The starting design is a 119-residue nanobody set against a bacterial BrnT family toxin, and it leans on that target with all three CDR loops and part of its framework. Every structure and outcome described here is a computed prediction, and none comes from an experiment.

Target sequence: MDFLKLSGFEWDEGNLKKILERIDPHIVEMAFLGEPWVALSQKFSKGEPRWFLINQVENRHVFVVFTIRGNKIRVVSARRMHSKEVKHYEKEFKKKEKTD

Starting nanobody: QVKLEESGGGLVQAGRSLRLSCAASEHLFNILVMGWFRQAPGKERESVAVISLSTGKTSYADSVKGRFTISRDNAKKTLYLQMNSLKPEDTAVYYCAALYVGPGLHQSWGQGTQVTVSS

This is the structural model for those sequences.
Amino acid sequence: MDFLKLSGFEWDEGNLKKILERIDPHIVEMAFLGEPWVALSQKFSKGEPRWFLINQVENRHVFVVFTIRGNKIRVVSARRMHSKEVKHYEKEFKKKEKTD
Amino acid sequence: QVKLEESGGGLVQAGRSLRLSCAASEHLFNILVMGWFRQAPGKERESVAVISLSTGKTSYADSVKGRFTISRDNAKKTLYLQMNSLKPEDTAVYYCAALYVGPGLHQSWGQGTQVTVSS
């Protein structure tokens, strides 16, 4: 298996198997670039800070939960989003576009 | 910390080609992903093409597949976008962006380069 640790992302047997069942890891890495909505998540934080990220890759929205360990991003979970989930988070994203 | 400078934009006739370049001025940081984005007047900025620097895998917007090619010259630390069969709909400001790790996770954007495609 050539899924060795990537530069700047931490992939190992502990997280890679679960992620591959849902989404290609390179799609997950690409979701970090652009204008993702990123927030600290109390729901997903347990003993360490966890963030969630939402962005589009290939015209599909991706939801990613991650943490930082050392100087690497550790993806905890990732999946494509359903349309009703996207609409929910778009309301939160549009609030950030409001000017003073 | 990573500074990006785009070049190669301009006015071009529909059906013709243009090649954009993006030079990274600082390369001491670990760059993970790079890409090209564009913003047309009155529209939101959209992803055009993205490349993973660790795997070389690429992703393209549906509107540019088969016409645009993203690539990188590792020796020169330069990102390219080859734009073939240009259409008036491709008219936009094109931005280079990079995701990198230094102290923390960071993203840099270039200032943009105008591409105008006349019919």
């Amino acid at each position: 298996m050539d899924f060795l640790k990537l530069s700047g992302f931490e992939w190992d047997e502990g997280n890679l198997k679960k992620i591959l069942e849902r989404i290609d890891p390179h799609i997950v890495e690409m979701a970090f670039l652009g204008e993702p909505w990123v927030a600290l998540s109390q729901k997903f934080s347990k003993g360490e800070p966890r963030w969630f990220l939402i962005n589009q890759v290939e015209n599909r929205h991706v939801f990613v939960v991650f943490t930082i360990r050392g100087n690497k991003i550790r993806v905890v979970s990732a999946r494509r989003m359903h349309s009703k989930e996207v609409k929910h988070y778009e309301k939160e994203f549009k609030k950030k576009e409001k000017t003073d | 910390q990573v500074k990006l400078e785009e070049s190669g934009g301009g006015l071009v006739q529909a059906g013709r080609s243009l090649r954009l370049s993006c030079a990274a001025s600082e390369h001491l940081f670990n760059i993970l992903v790079m890409g090209w984005f564009r913003q047309a007047p009155g529209k939101e900025r959209e992803s055009v093409a993205v490349i993973s620097l660790s795997t070389g895998k690429t992703s393209y917007a549906d509107s540019v597949k088969g016409r645009f090619t993203i690539s990188r010259d590792n020796a020169k630390k330069t990102l390219y976008l080859q734009m073939n069969s240009l259409k008036p709909e491709d008219t936009a400001v094109y931005y280079c962006a990079a995701l990198y790790v230094g102290p923390g996770l960071h993203q840099s954007w270039g200032q943009g380069t105008q591409v105008t495609v006349s019919s």

Residues are numbered sequentially along each chain, without an antibody numbering scheme. At the centre of the site, the target's loop residues L33 and G34 lie against a patch formed by the binder's V33, F37, Q107 and W109. CDR2 follows the neighbouring target helix, placing V50 and S59 against its M30 and K57 against its H26. In CDR3, L99 meets target F32 and L105 meets target I73, while L32 in CDR1 covers target G8 and F9. All mutations are in the binder, and each candidate is built on the running best and compared with it.

The first candidate carries F29S in CDR1, and it is more likely to bind, by the model. Neither the phenylalanine nor the serine keeps steady contact with the target, so local contacts do not explain the gain. Elsewhere, binder D62 comes to rest against target N59. F29S is carried forward.

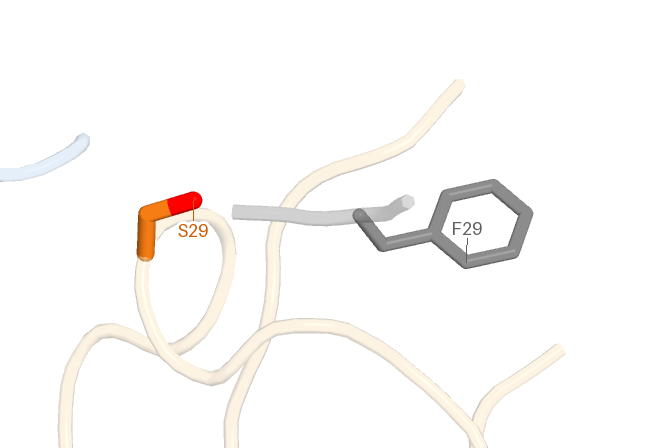
F29S is shown with the old binder laid onto the new pose, the old side chain gray and the new one orange; target residues, blue in these close-ups, are too distant to draw here. Only one of the repeated predictions is pictured each time, with dashes for its possible hydrogen bonds; the discussion ignores those that don't recur across predictions.

S59K, in CDR2, is predicted to diminish binding. The serine lies against target M30 and E58. The lysine keeps both, reaches target I27 and V57, and forms a salt bridge with target D24, while binder D62 loses target N59. Confining a long, flexible side chain and stripping water from its charge may cost more than the new contacts return. S59 stays.

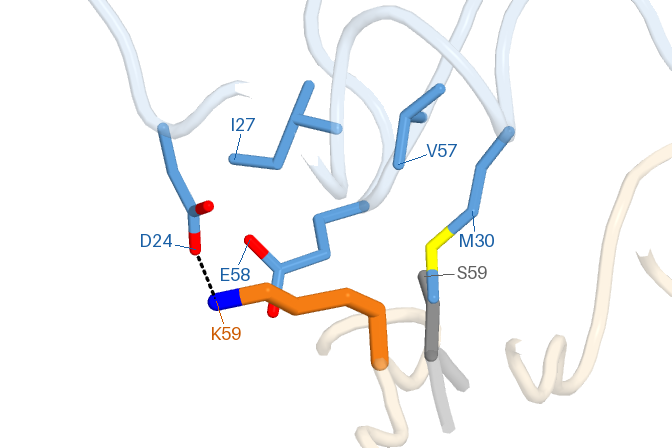
S59K is shown with target D24, I27, M30, V57 and E58.

With L105I and Q107E together in CDR3, the modelled interface deteriorates sharply. In the running best, L105 touches target I73, and Q107 rests on target L33 and G34, hydrogen bonding to the G34 backbone. The candidate cannot be placed reliably on the target. Glutamate adds a charge and cannot donate a hydrogen bond as glutamine does, which may matter here, though the reshaped side chain at 105 could also be responsible.

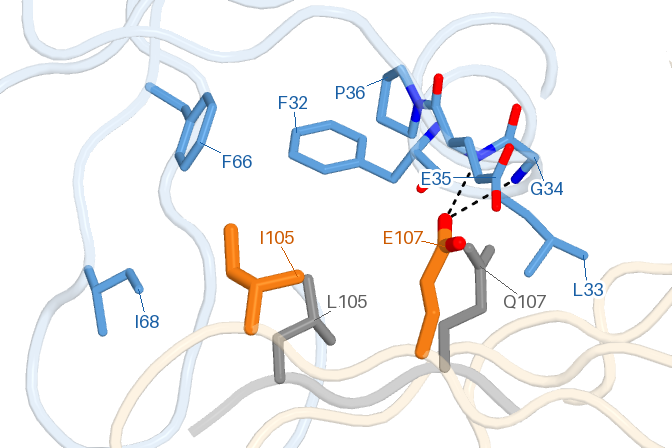
Q107E and L105I appear with target F32, L33, G34, P36, F66 and I68.

Pairing V50F in CDR2 with L99I in CDR3 gives a candidate that underperforms badly in silico. Beforehand, V50 sits against target M30 and L99 against target F32 and L33; afterwards, no dependable pose emerges. Both mutations preserve hydrophobicity, so shape is the likelier problem, whether from the large ring or from isoleucine's branch close to the backbone.

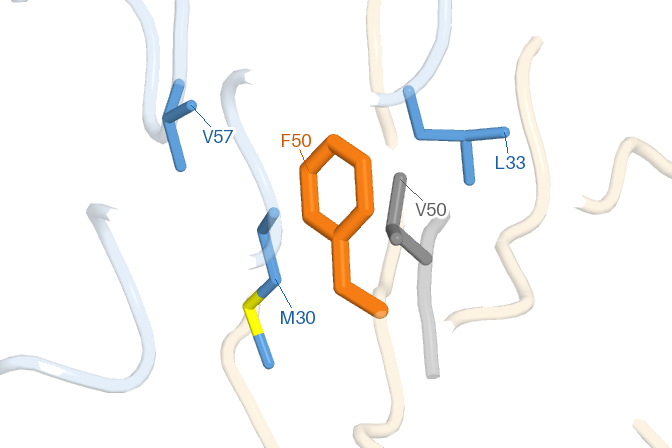
V50F is drawn beside target M30, L33 and V57.

N30S, K57R and L99A change one residue in each CDR, and the modelled interface improves. S30 touches target N71, where the asparagine had no steady partner. R57 keeps the lysine's contact with target H26 and adds a salt bridge to target D24. A99, although much smaller than leucine, still meets target F32 and L33.

The pose also shifts. Binder I31 forms a backbone-to-backbone hydrogen bond with target G8, binder L32 reaches target I73, and binder V50 reaches target L33. In exchange, the binder's V33, S59 and D62 let go of target M30, E58 and N59, respectively. A smaller residue at 99 may let the nanobody settle differently, but no single mutation can take the credit. All three join the running best.

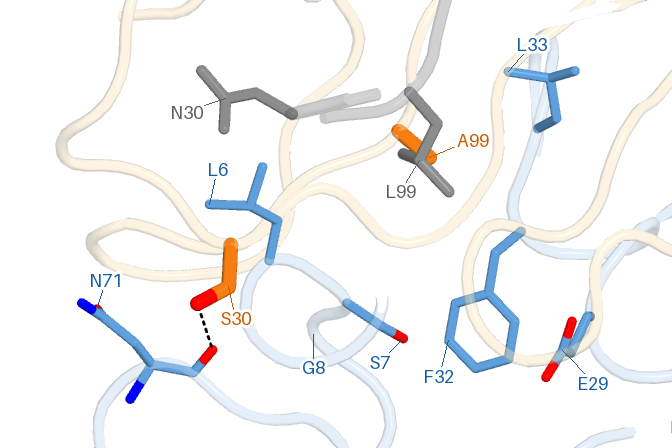
L99A and N30S are shown with target S7, G8, E29, F32, L33 and N71.

A candidate combining V33Y in CDR1 with V101Q and G104V in CDR3 is far less likely to bind, by the model. In the running best, V33 contacts target L33, V101 lies against target N71 and I73, and G104 just grazes target I68. Each replacement is larger, and the candidate finds no convincing placement. Crowding is a plausible cause, though it cannot be pinned on one position.

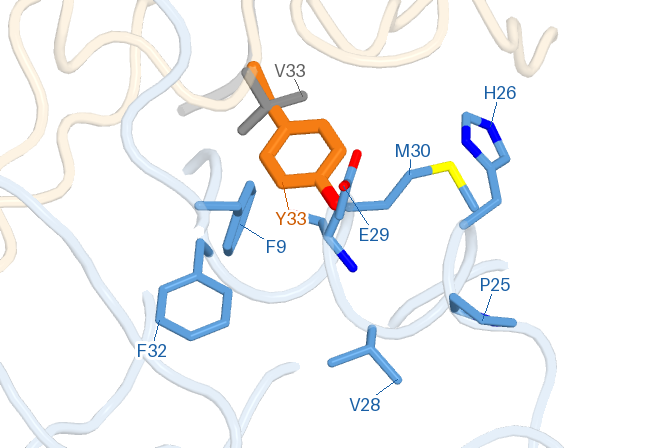
V33Y is laid onto the earlier design's pose, among target F9, H26, E29, M30 and F32.

V33P in CDR1 together with L53W in CDR2 underperforms in silico. The proline keeps the valine's contact with target L33 and adds target F9, E29 and M30. The tryptophan only brushes target L6, whereas the leucine rests on target S7. Further away, binder S59 loses its hydrogen bond to target H26, A99 loses target F32, and Q107 trades target P36 for L33. The local gains seem to come at the expense of the wider fit, and the running best is unchanged.

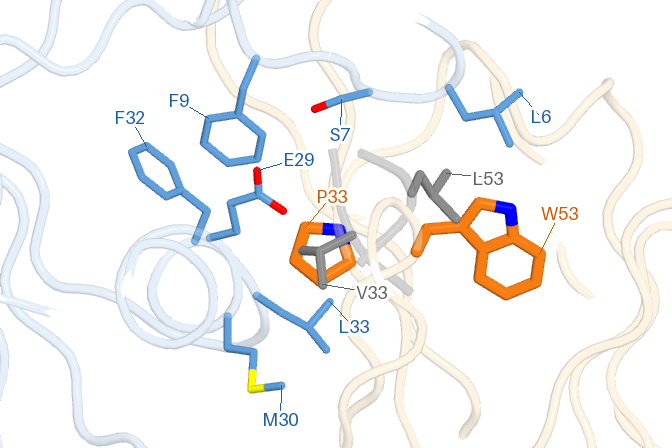
V33P and L53W appear with target L6, S7, F9, E29, M30 and L33.

On its own, P103G in CDR3 leaves predicted binding about the same. Swapping rigid proline for flexible glycine can alter a loop considerably, but neither residue holds a steady contact with the target here. The candidate is not adopted.

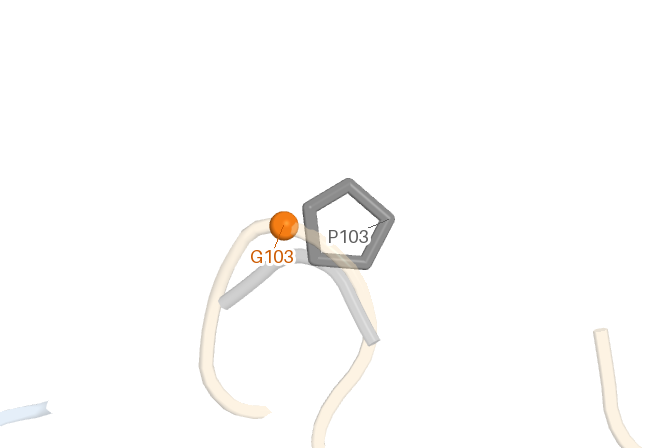
P103G is shown with no target residue near enough to draw.

L28T, in CDR1, performs much like the running best in silico. The leucine has no lasting target contact, and the threonine only skims target N71. Binder N74 picks up target D2 while binder L53 loses target S7, apparently an even trade at the edge of the site. L28 stays.

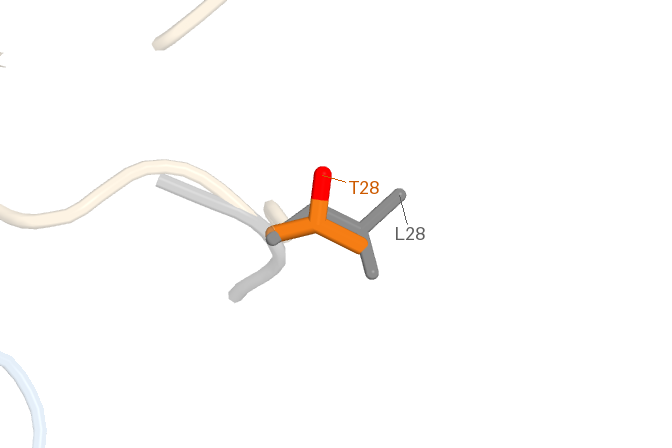
L28T is shown without target residues, as none is close enough to draw.

L32P, L53Y and A99V, spread across the three CDRs, are predicted to diminish binding. P32 still covers target G8 and F9 but lacks the leucine's contact with target I73. Y53 loses touch with target S7, while V99 keeps target F32 and L33. The pose shifts, bringing binder V33 onto target F9 and binder L105 onto target F66 and I73. Hydrogen bonds are lost, however, from binder I31 to target G8, from S54 to target S7, and from Q107 to the target's F32 backbone. Proline may distort the backbone beside I31, although the other mutations could contribute.

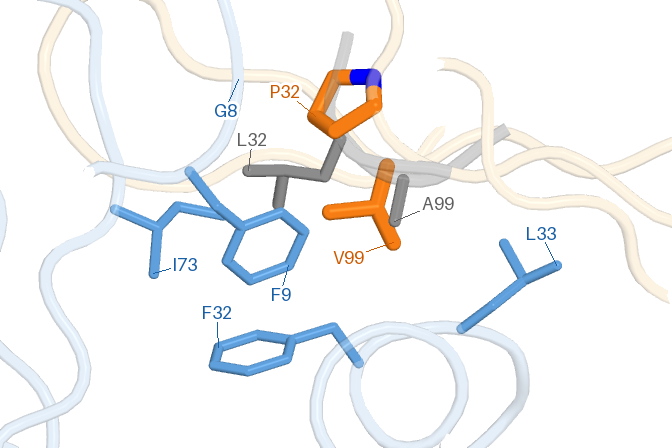
L32P and A99V are drawn with target G8, F9, F32, L33 and I73.

When L32I and M34F in CDR1 are combined with S54N in CDR2, the modelled interface deteriorates severely. The original L32 fits against target G8, F9 and I73, binder M34 has only glancing contact with target L33, and S54 hydrogen bonds to target S7 and E29. The candidate has no trustworthy pose to inspect. Altered packing in CDR1 and the loss of serine's short hydroxyl group are both possible causes.

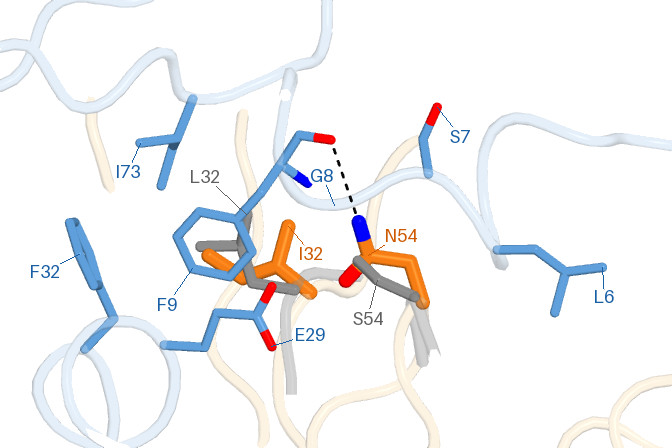
L32I and S54N appear with target S7, G8, F9, E29 and I73.

L53W and P103G, now paired, outperform the running best in silico. W53 lightly touches target L6 and S7, replacing the leucine's firmer contact with S7, and G103 grazes target N71, where the proline had no steady partner. Elsewhere, binder A97 meets target L33 and L105 meets target I73, while hydrogen bonds from S54 to target S7 and from Q107 to the target's G34 backbone disappear.

Since P103G alone makes little difference, the tryptophan appears to matter, by itself or in concert with the glycine. Its own contacts are faint, so the benefit may come indirectly through hydrophobic packing elsewhere. Both mutations are carried forward.

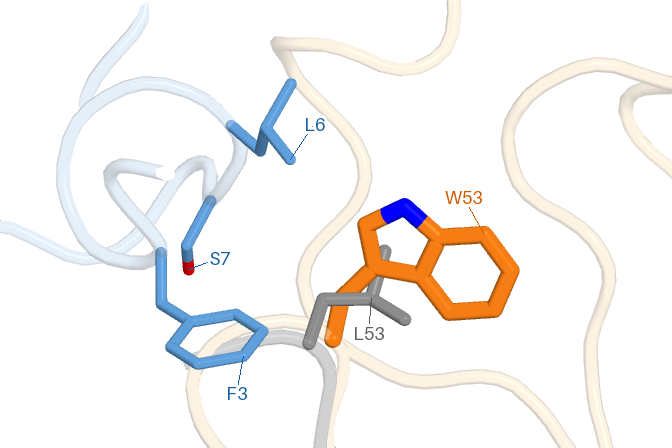
L53W is shown beside target F3, L6 and S7.

A99Y, in CDR3, makes the nanobody much less likely to bind, by the model. The alanine tucks against target F32 and L33, and with tyrosine there the complex has no reliable arrangement. This single mutation isolates the position: a spot that accommodates alanine, and leucine in the starting design, probably lacks room for a rigid aromatic ring with a polar tip.

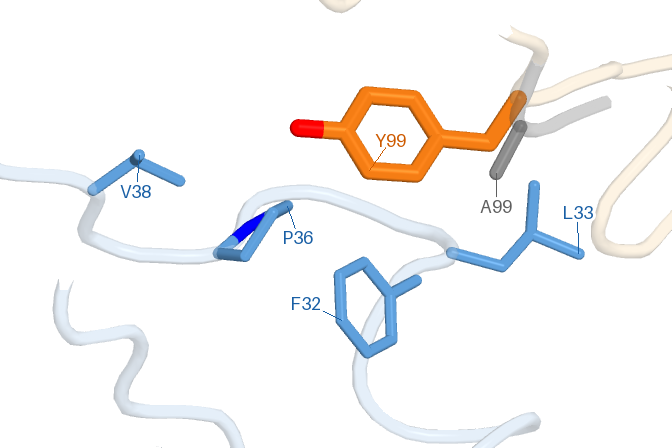
A99Y is drawn with target F32, L33, P36 and V38.

With L28I in CDR1, the modelled interface holds roughly level. Neither side chain engages the target steadily, and a new hydrogen bond from binder S30 to target N71 brings no clear advantage. As with threonine, position 28 seems tolerant because it contributes little to the interface. The leucine is retained.

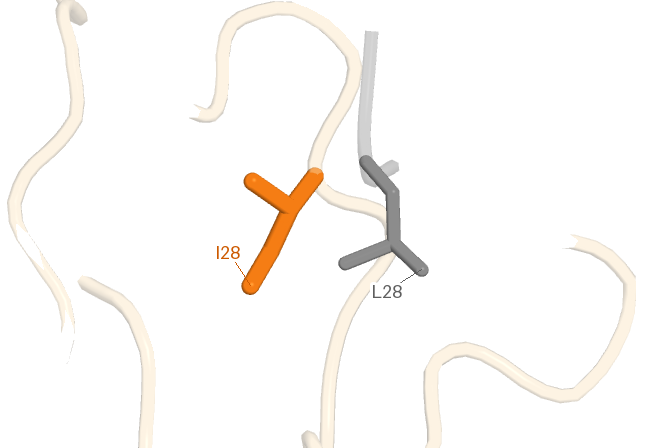
L28I is shown with no target residue close enough to include.

Reverting CDR2's arginine with R57K has no appreciable effect on predicted binding. In this pose, lysine makes the same salt bridge to target D24 and the same contact with target H26. Either long, positively charged side chain appears to serve, and the running best keeps R57.

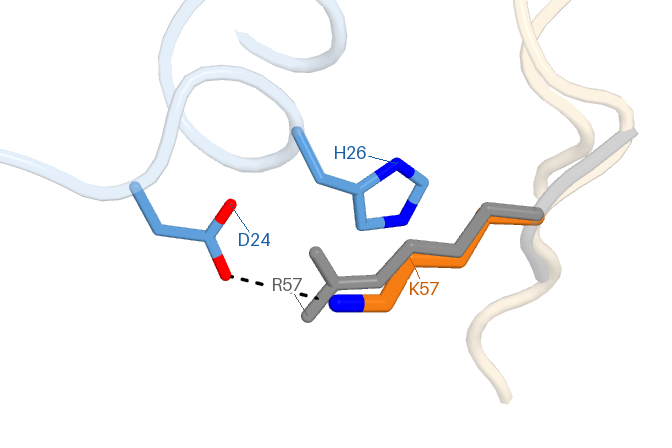
R57K appears with target D24 and H26.

The CDR3 pair A99Q and G103S underperforms by a wide margin in silico. It replaces the alanine that meets target F32 and L33 and the glycine that brushes target N71, and no credible pose results. A polar amide would be poorly matched to that hydrophobic patch, which makes A99Q the natural suspect, but G103S is not tested separately.

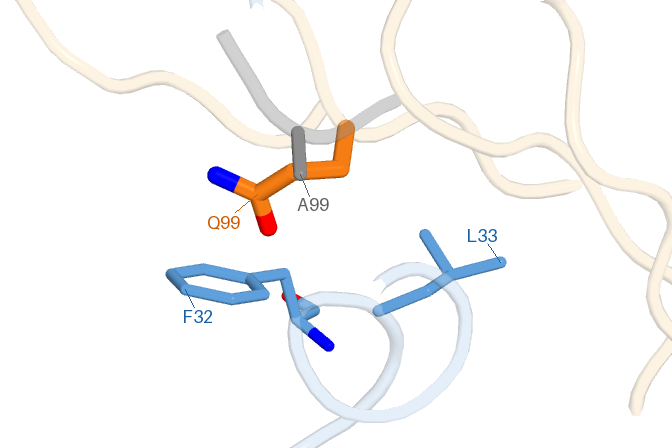
A99Q is shown next to target F32 and L33.

R57K combined with A99K is predicted to diminish binding greatly. K57 stays against target H26 but loses the salt bridge to target D24. K99 touches target F32 and hydrogen bonds to its backbone, yet gives up the alanine's contact with target L33. Binder A97 also loses that leucine, and Q107 moves from target F32 and P36 to G34. Because R57K alone is neutral, the result points to A99K, probably through the cost of putting a charge against a hydrophobic surface.

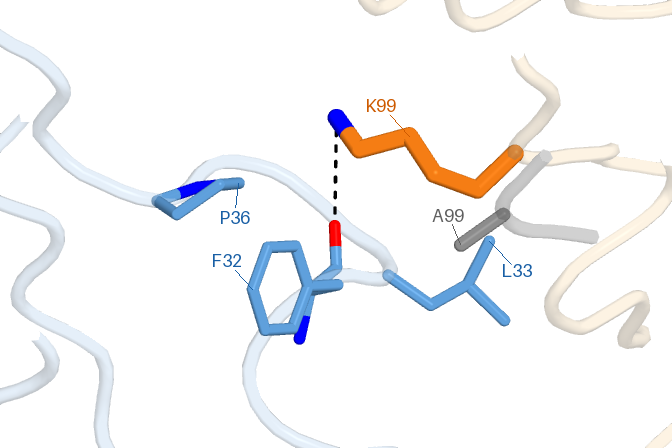
A99K is drawn with target F32, L33 and P36.

The best design overall carries F29S, N30S, L53W, K57R, L99A and P103G. By the model it is far more likely to bind than the starting nanobody, and its interface is predicted with confidence.

Final nanobody: QVKLEESGGGLVQAGRSLRLSCAASEHLSSILVMGWFRQAPGKERESVAVISWSTGRTSYADSVKGRFTISRDNAKKTLYLQMNSLKPEDTAVYYCAAAYVGGGLHQSWGQGTQVTVSS

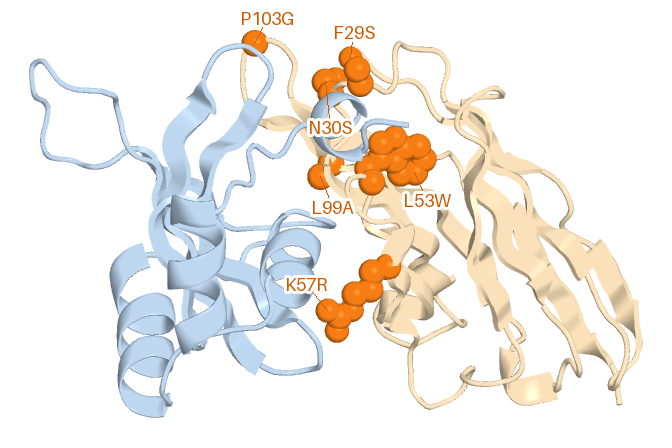
The whole final complex is shown with the target pale blue, the binder pale orange, and side chains that differ from the start as orange spheres.

The predictions favor a binder that fits closely around the target's F32 and L33 with hydrophobic side chains. The binder's V33, F37, V50, A97 and A99 surround target L33, with W109 against target G34, while the binder's L32, V101 and L105 gather around target I73. Binder position 99 does best as alanine among the designs tried. Tyrosine and lysine are strongly disfavored there, and candidates with glutamine, isoleucine or valine also lose ground, though alongside other mutations.

Around that core, the predictions favor well-placed polar groups: arginine or lysine at binder position 57 for target D24, serines at 52 and 54 for target E29, and serine at 59 for target H26. The target's backbone matters too, offering hydrogen bonds at F32 to binder Q107 and at G8 to the backbone of binder I31. Toward the edge, binder positions 28 and 103 accept some substitutions, and 53 can carry tryptophan. The changes to avoid are lysine at 59 and extra bulk or charge in the hydrophobic centre, with caution also due for prolines at 32 and 33, which appear only in combinations that underperform in silico.